User: Which surface of this Ezakiella ArsR/SmtB family transcription factor does the minibinder cover?

Target: MEEKYIFNEDTVYDFVEMLKALADSSRLKIIHALMDGTLCVSDISEKTGLGQSLVSHHLSILRAVRAVKPRREGKNIFYTIDDDHVKDIFVKGMNHVSHK

Starting binder: SPFGNPQTEEELREAMLRFFRELARVLRRLGQDSLADVVEHLIAKVEAGESLEETLNVAIEVVEQIDDPEARERLRQQGAGAKASVDRIKARQ

The two are predicted to dock like this:
């Protein structure tokens, strides 16, 4: 066990909400696009094929569970995956379902 | 007009909620549950007093994702009516 975790009513609820936010193909495509780095809404829109308003809506859902976070760079707002734990969940989940 | 002709912001909000509820029902019937969930979030935002224009922009993009062409065209007409009403009522402010 590399790391201990806190298991109580609040952490279980938060984890369920995070899993619900990730349980959507469009939001997984957004996470996938952000694995390459920090992107603005228009770049995410281009990479995913989703309209910018729909991308912004999905980002608000992902932000609410801290799967992504905004970063201001000059006058623009960019998004990144919130931390390495979120990246690990995505990578391990995708590797699990694609295991050969 | 399938959307109606609301004259006040309160009437516009009610007309918008009717449109979004129909959109969600259509998406659920078609099995497009992820998009229906998006629309349910828009309904909650409107009920919380958030921007009608911003929620409408999302809804218009959702309409373009409807799998059934006949339903998509019908709901496009409602979206266009909603857009015209938002623009008209904003112009009075």
């Amino acid at each position: 066990m590399e790391e201990k975790y806190i298991f109580n009513e609040d952490t279980v609820y938060d984890f369920v909400e995070m899993l619900k936010a990730l349980a959507d193909s469009s939001r997984l495509k957004i996470i996938h696009a952000l694995m390459d780095g920090t992107l603005c809404v228009s770049d995410i829109s281009e990479k995913t094929g989703l309209g910018q308003s729909l991308v912004s809506h999905h980002l608000s859902i992902l932000r609410a569970v801290r799967a992504v976070k905004p970063r201001r760079e000059g006058k623009n707002i960019f998004y990144t995956i919130d931390d390495d734990h979120v990246k690990d969940i995505f990578v391990k989940g995708m590797n699990h379902v694609s295991h050969k | 007009s399938p959307f109606g002709n609301p004259q006040t912001e309160e009437e516009l909000r009610e007309a918008m909620l009717r449109f979004f509820r129909e959109l969600a029902r259509v998406l659920r019937r078609l099995g497009q549950d992820s998009l229906a969930d998006v629309v349910e979030h828009l309904i909650a935002k409107v009920e919380a007093g958030e921007s009608l224009e911003e929620t409408l922009n999302v809804a218009i993009e959702v309409v373009e994702q409807i799998d059934d062409p006949e339903a998509r065209e019908r709901l496009r007409q409602q979206g266009a009516g909603a857009k015209a009403s938002v623009d008209r009522i904003k112009a009075r402010q």

Reply: It covers the target's helical stretch from Gln52 to Ile61, the preceding loop, and a patch around Asp24. All structures and binding outcomes here are computed, not measured.

User: The replacements are all in the binder. Its Glu61 packs against target Gly51 and Ser53 and hydrogen-bonds to Ser53 and Leu54, while Val62 grazes Leu54. Do p.Glu61Asn and p.Val62Arg disrupt association?

Reply: Yes, severely, by prediction, leaving no reliable pose. Losing a carboxylate suited to the backbone NH groups at a helix's start may matter, as may arginine's bulk.

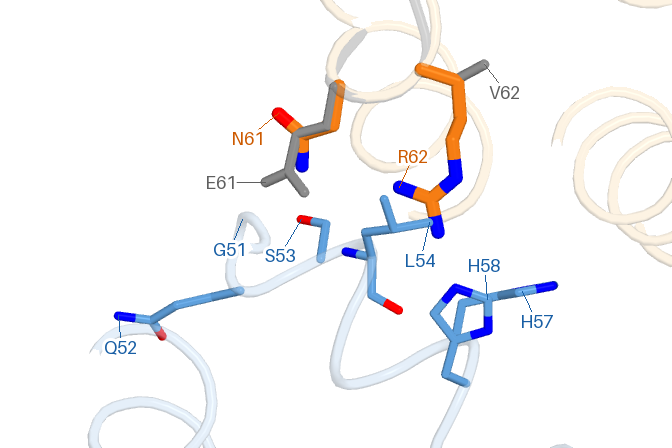
Binder replacements p.Glu61Asn and p.Val62Arg are overlaid on the earlier pose near target Ser53 and Leu54, with old side chains gray, new ones orange and the target blue. Throughout, dashed lines are the polar contacts of just the one model drawn; the description keeps to bonds found in a majority of the models.

User: Ser34 hydrogen-bonds to target Asp24, and Val38 rests on Leu54 and His57. Explain what p.Ser34Asp with p.Val38Ile does.

Reply: The pair impairs predicted binding, and the pose becomes uncertain. Asp34 might repel target Asp24, or isoleucine might crowd the interface.

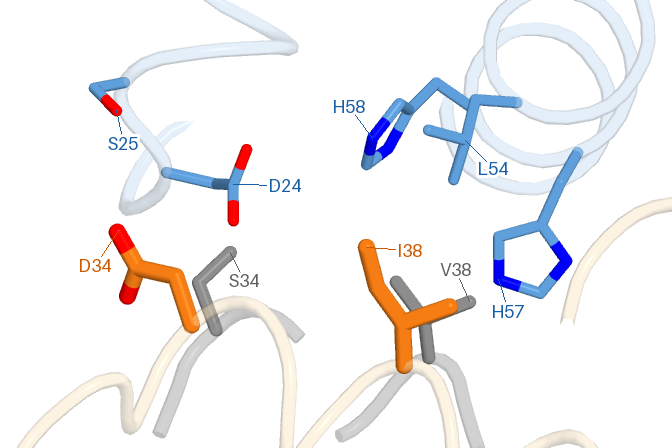
Replacements p.Ser34Asp and p.Val38Ile appear with target Asp24, Leu54 and His57.

User: Lys45 brushes target His57 and Ser60, and Glu61 bonds to the Ser53 and Leu54 backbone. Claim: p.Lys45His with p.Glu61Asp binds better. Agree?

Reply: Disagree; it is predicted to bind worse. With no dependable pose, neither replacement can be singled out.

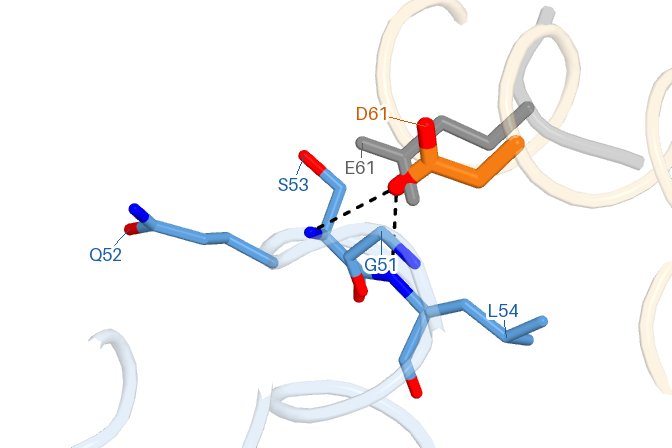
Replacement p.Glu61Asp is shown beside target Gly51 through Leu54.

User: Ser34 bonds to target Asp24, and His41 lies against His57 and Ile61. Do p.Ser34Met and p.His41Asp disrupt association?

Reply: No, predicted association is promoted, making this candidate the current lead. Met34 packs against target Asp24, Asp41 hydrogen-bonds to His57, and Glu61 gains packing on Leu54. A polar partner plausibly suits the imidazole, though methionine may contribute too.

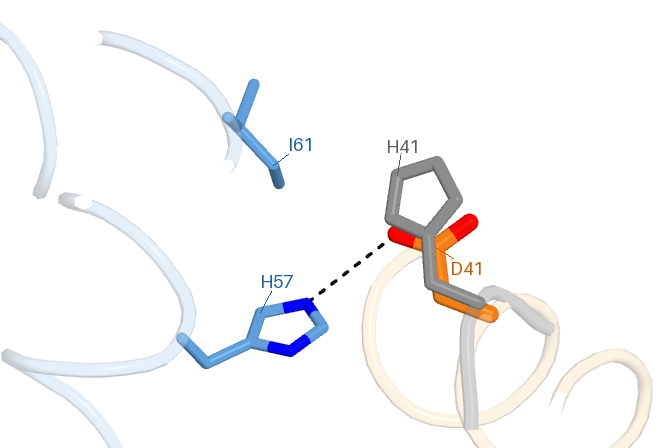
Replacement p.His41Asp is shown with target His57 and Ile61.

User: Asp41 bonds to target His57, and Glu61 to Ser53 and Leu54. Explain what p.Asp41Gln with p.Glu61Asp does.

Reply: It enhances modelled binding, and both carry forward. Gln41 keeps the His57 bond; Asp61 keeps the backbone bonds but loses the one to Ser53's side chain. Met34 gains target Ser25, and Gln65 bonds to Gly49's backbone. Asp61 also appears in an earlier, poorer candidate, so its companions evidently matter.

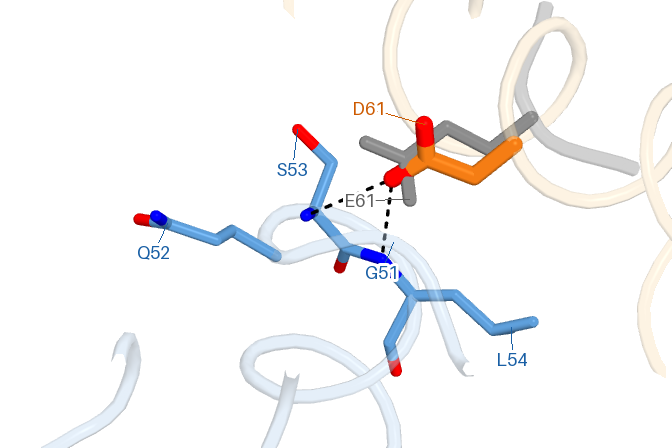
Replacement p.Glu61Asp appears against target Gly51 through Leu54.

User: Met34 spans target Asp24 and Ser25, and Gln41 bonds to His57. Claim: p.Met34Leu with p.Gln41Glu beats the current lead.

Reply: Disagree; predicted binding is far worse. Glu41 retains the bond, but Leu34 misses Ser25. Shorter reach may hurt, though the added charge is another suspect.

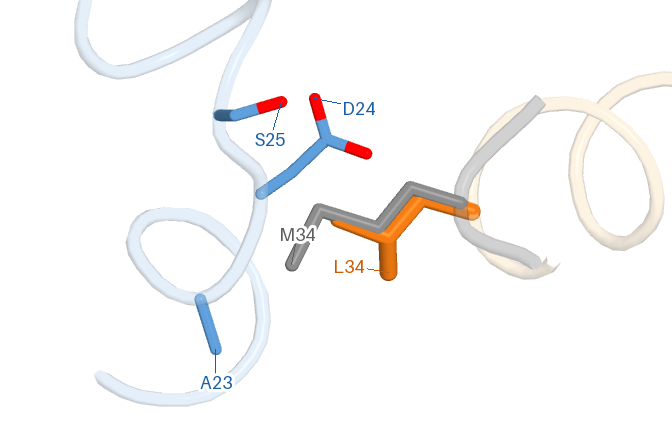
Replacement p.Met34Leu is shown near target Ala23, Asp24 and Ser25.

User: Val38 now only skims target Leu54, His57 and His58, and Gln78 has no lasting contact. Do p.Val38Thr and p.Gln78Ile disrupt association?

Reply: No, computed association improves, and both join the current lead. Thr38 lightly touches those residues plus Asp24, Ile78 makes no lasting contact, and Lys45 gains a hydrogen bond to target His57. A hydroxyl may suit these largely polar surroundings, but its effect is not isolated.

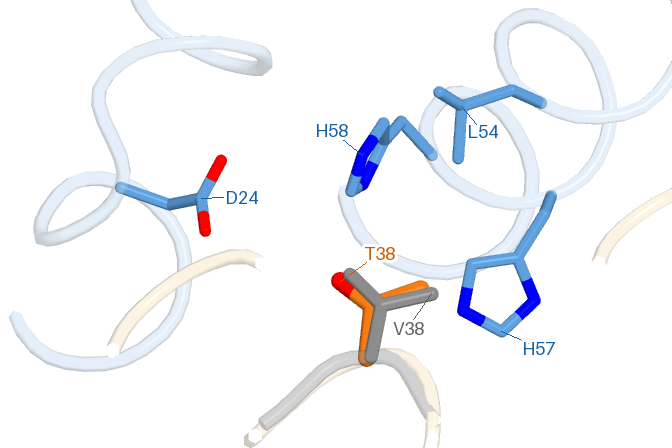
Replacement p.Val38Thr appears among target Asp24, Leu54, His57 and His58.

User: Asp61 bonds to the backbone of target Ser53 and Leu54, and Val62 packs against Leu54. Explain what p.Asp61Asn with p.Val62Ile does.

Reply: It greatly impairs predicted binding, with no trustworthy pose. Both Asn61 candidates fare badly, suggesting that the helix's start prefers a negative charge, although both also enlarge residue 62.

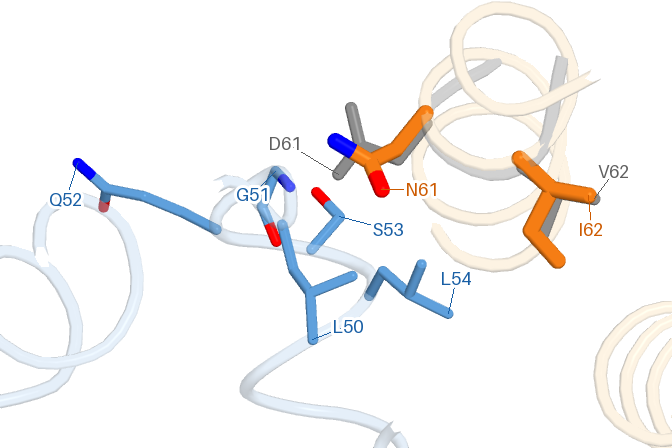
Replacements p.Asp61Asn and p.Val62Ile are overlaid on the earlier pose by target Leu50 through Leu54.

User: Thr38 grazes target Asp24, Leu54, His57 and His58; Val58 nestles against Ser53, Leu54 and His57. Claim: p.Thr38His with p.Val58Leu binds better.

Reply: Disagree; modelled binding is much worse and the placement unclear. Either larger side chain could hold the helices apart.

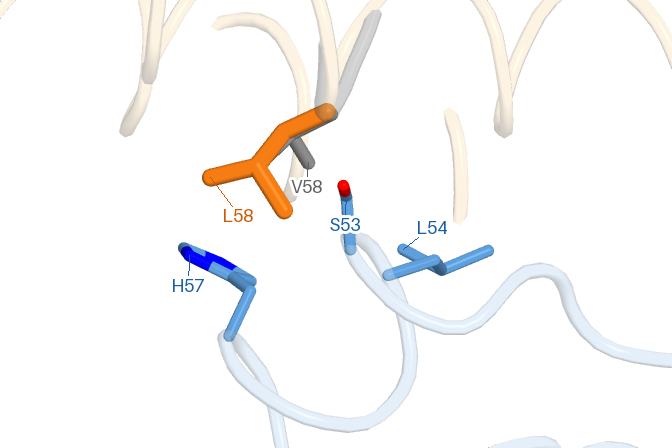
Replacement p.Val58Leu is overlaid on the earlier pose by target Ser53, Leu54 and His57.

User: Leu42 brushes target His57, and Lys45 hydrogen-bonds to it. Do p.Leu42Val and p.Lys45Tyr disrupt association?

Reply: Yes, strongly, in the prediction, and no clear pose emerges. Tyrosine may not fit where flexible lysine does, and valine favors helices less than leucine.

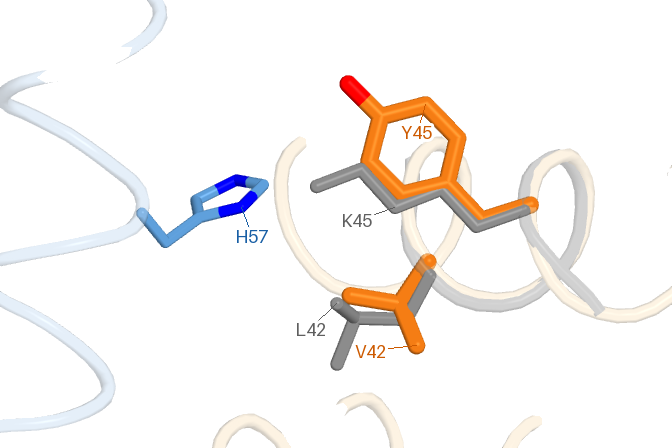
Replacements p.Leu42Val and p.Lys45Tyr are overlaid on the earlier pose beside target His57.

User: Met34 covers target Asp24 and Ser25, and Lys45 bonds to His57. Explain what p.Met34Arg with p.Lys45Tyr does.

Reply: Expected binding falls sharply, without a credible pose. Tyr45 is common to this candidate and the previous one, which casts suspicion on it without clearing arginine.

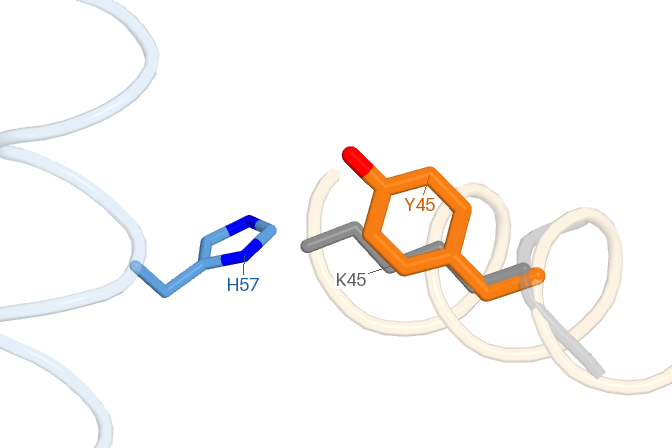
Replacement p.Lys45Tyr is overlaid on the earlier pose near target His57.

User: Neither Leu35 nor the loop residue Glu50 steadily touches the target. Claim: p.Leu35Asn with p.Glu50Asp binds better.

Reply: Agree, it is predicted to, and becomes the current lead. Asn35 just reaches target Ser26, Asp50 has no steady contact, and Gln65 loses its Gly49 bond. These contacts do not explain the gain.

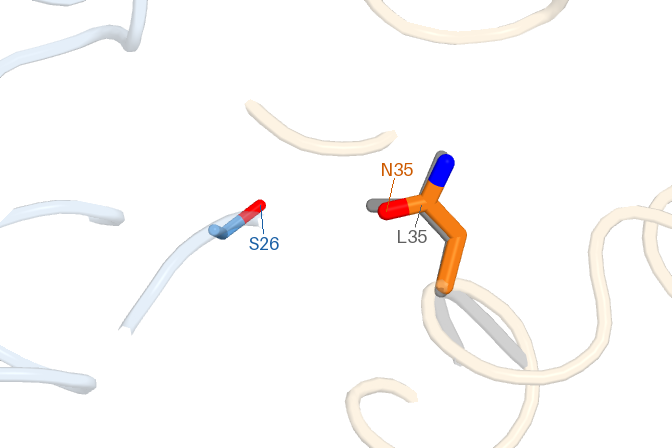
Replacement p.Leu35Asn is shown with target Ser26.

User: Met34 lies over target Asp24 and Ser25, while Gln65 skims Gly49, Leu50 and Leu54. Do p.Met34Val and p.Gln65Leu disrupt association?

Reply: Yes, predicted association suffers greatly. Leu65 packs against target Leu50, but Val34 misses Ser25 and Gln41 stops packing on His57. As with Leu34, insufficient reach may contribute.

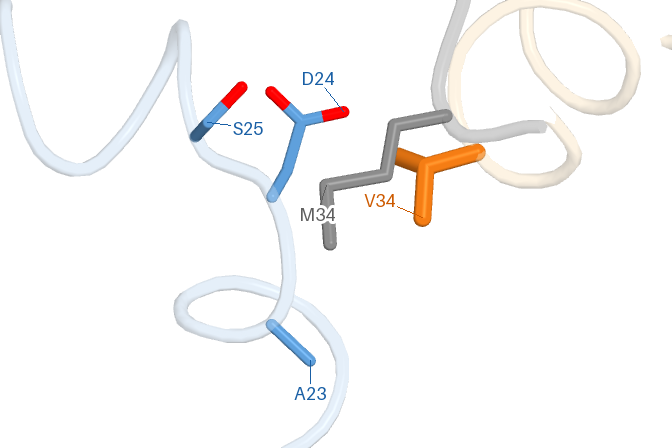
Replacement p.Met34Val appears beside target Ala23, Asp24 and Ser25.

User: Val58 sits against target Ser53, Leu54 and His57, and Gln65 grazes the Gly49 loop. Explain what p.Val58Thr with p.Gln65Gly does.

Reply: It badly impairs computed binding and leaves the pose unresolved. Threonine puts a hydroxyl into a largely nonpolar contact, and glycine may loosen the binder's helix.

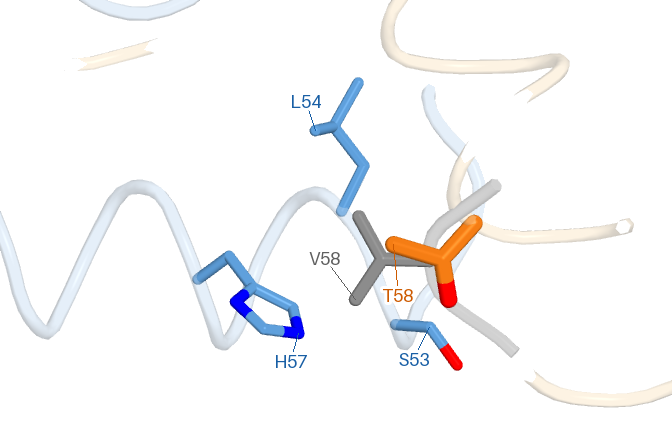
Replacement p.Val58Thr is shown with target Ser53, Leu54 and His57.

User: Met34 packs against target Asp24 and Ser25, and Val58 against Ser53, Leu54 and His57. Claim: p.Met34Gln with p.Val58Ile binds better.

Reply: Disagree; it is predicted to be about equal, so the current lead stays. Gln34 packs against Asp24 and hydrogen-bonds to Ser25, while Ile58 keeps valine's partners. Glutamine seemingly preserves methionine's reach, and isoleucine valine's branching near the backbone.

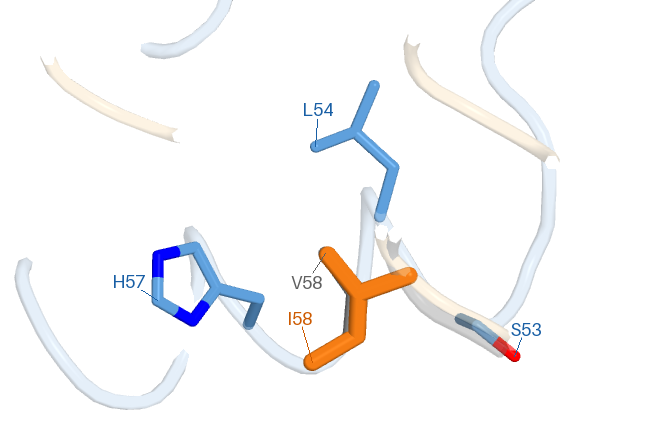
Replacement p.Val58Ile appears against target Ser53, Leu54 and His57.

User: Lys45 now only brushes target His57, and Gln65 skims Gly49, Leu50 and Leu54. Do p.Lys45Arg and p.Gln65Arg disrupt association?

Reply: Yes, drastically, according to the model, with no settled pose. Bulky guanidinium groups may fit these edges poorly.

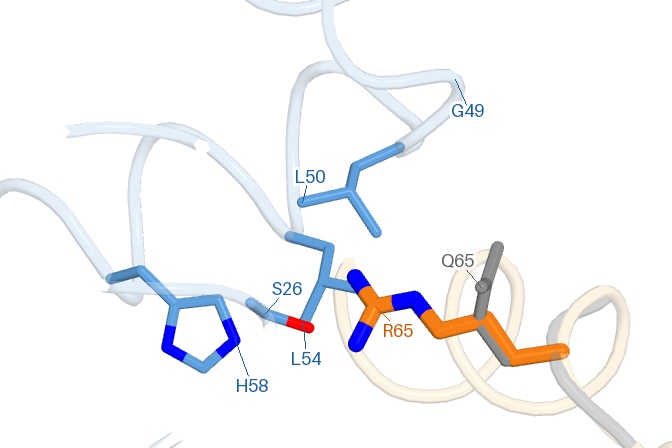
Replacement p.Gln65Arg is overlaid on the earlier pose near target Gly49, Leu50 and Leu54.

User: Leu42 grazes target His57, and Gln65 the Gly49 loop. Explain what p.Leu42Gly with p.Gln65Leu does.

Reply: Predicted binding is far weaker. Leu65 again packs against target Leu50, but Gly42 has no steady contact, and Gln41 and Val58 lose packing on His57 and Leu54, respectively. Glycine may destabilize the helix, or Leu65 may shift the binder.

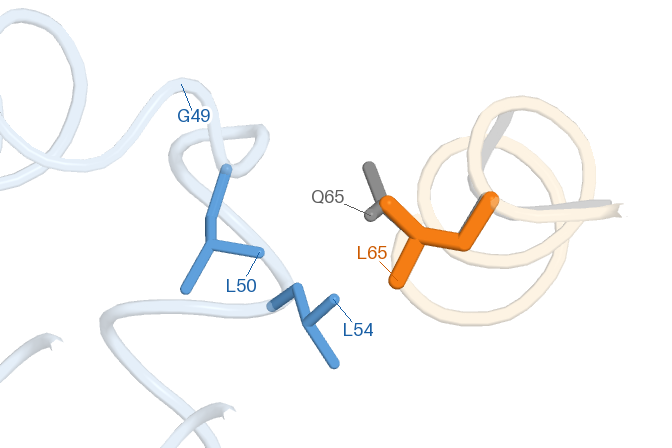
Replacement p.Gln65Leu is shown with target Gly49, Leu50 and Leu54.

User: Val58 and Val62 both pack against target Leu54. Claim: p.Val58Leu with p.Val62Ala binds better.

Reply: Disagree; it is expected to bind far worse, and its placement is uncertain. Leucine's shape may fit poorly, while alanine offers Leu54 less surface.

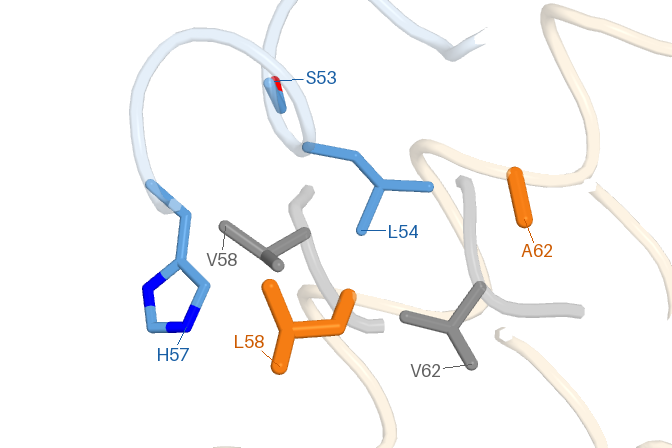
Replacements p.Val58Leu and p.Val62Ala appear near target Ser53, Leu54 and His57.

User: Which design is best overall, and what does this target want?

Reply: The best carries p.Ser34Met, p.Leu35Asn, p.Val38Thr, p.His41Gln, p.Glu50Asp, p.Glu61Asp and p.Gln78Ile. It is predicted to bind far better than the start, with a confidently modelled interface.

Final binder: SPFGNPQTEEELREAMLRFFRELARVLRRLGQDMNADTVEQLIAKVEAGDSLEETLNVAIDVVEQIDDPEARERLRQIGAGAKASVDRIKARQ

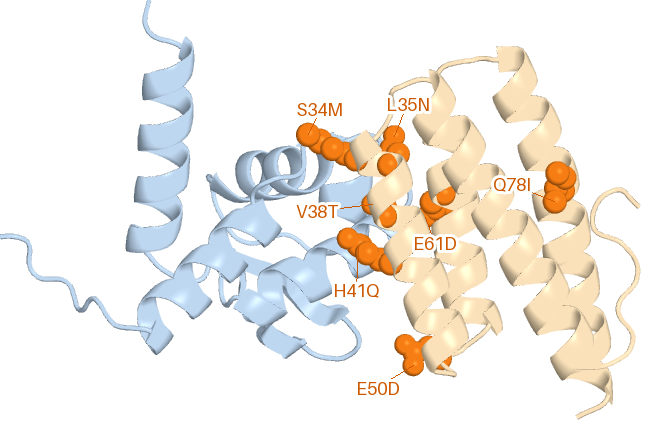
The final complex shows the target in pale blue, the binder in pale orange and changed side chains as orange spheres.

The predictions favor a carboxylate at binder position 61, where aspartate bonds to the backbone of target Gln52, Ser53 and Leu54. They favor valine or isoleucine at 58 and valine at 62 against Leu54, a hydrogen-bonding glutamine at 41 for His57, and a long, uncharged methionine or glutamine at 34 to reach Asp24 and Ser25.

They discourage Asn61, leucine or threonine at 58, branched or charged residues at 34, and replacing Leu42, Lys45 or Gln65. Because every replacement comes paired, these single-position preferences remain inferences.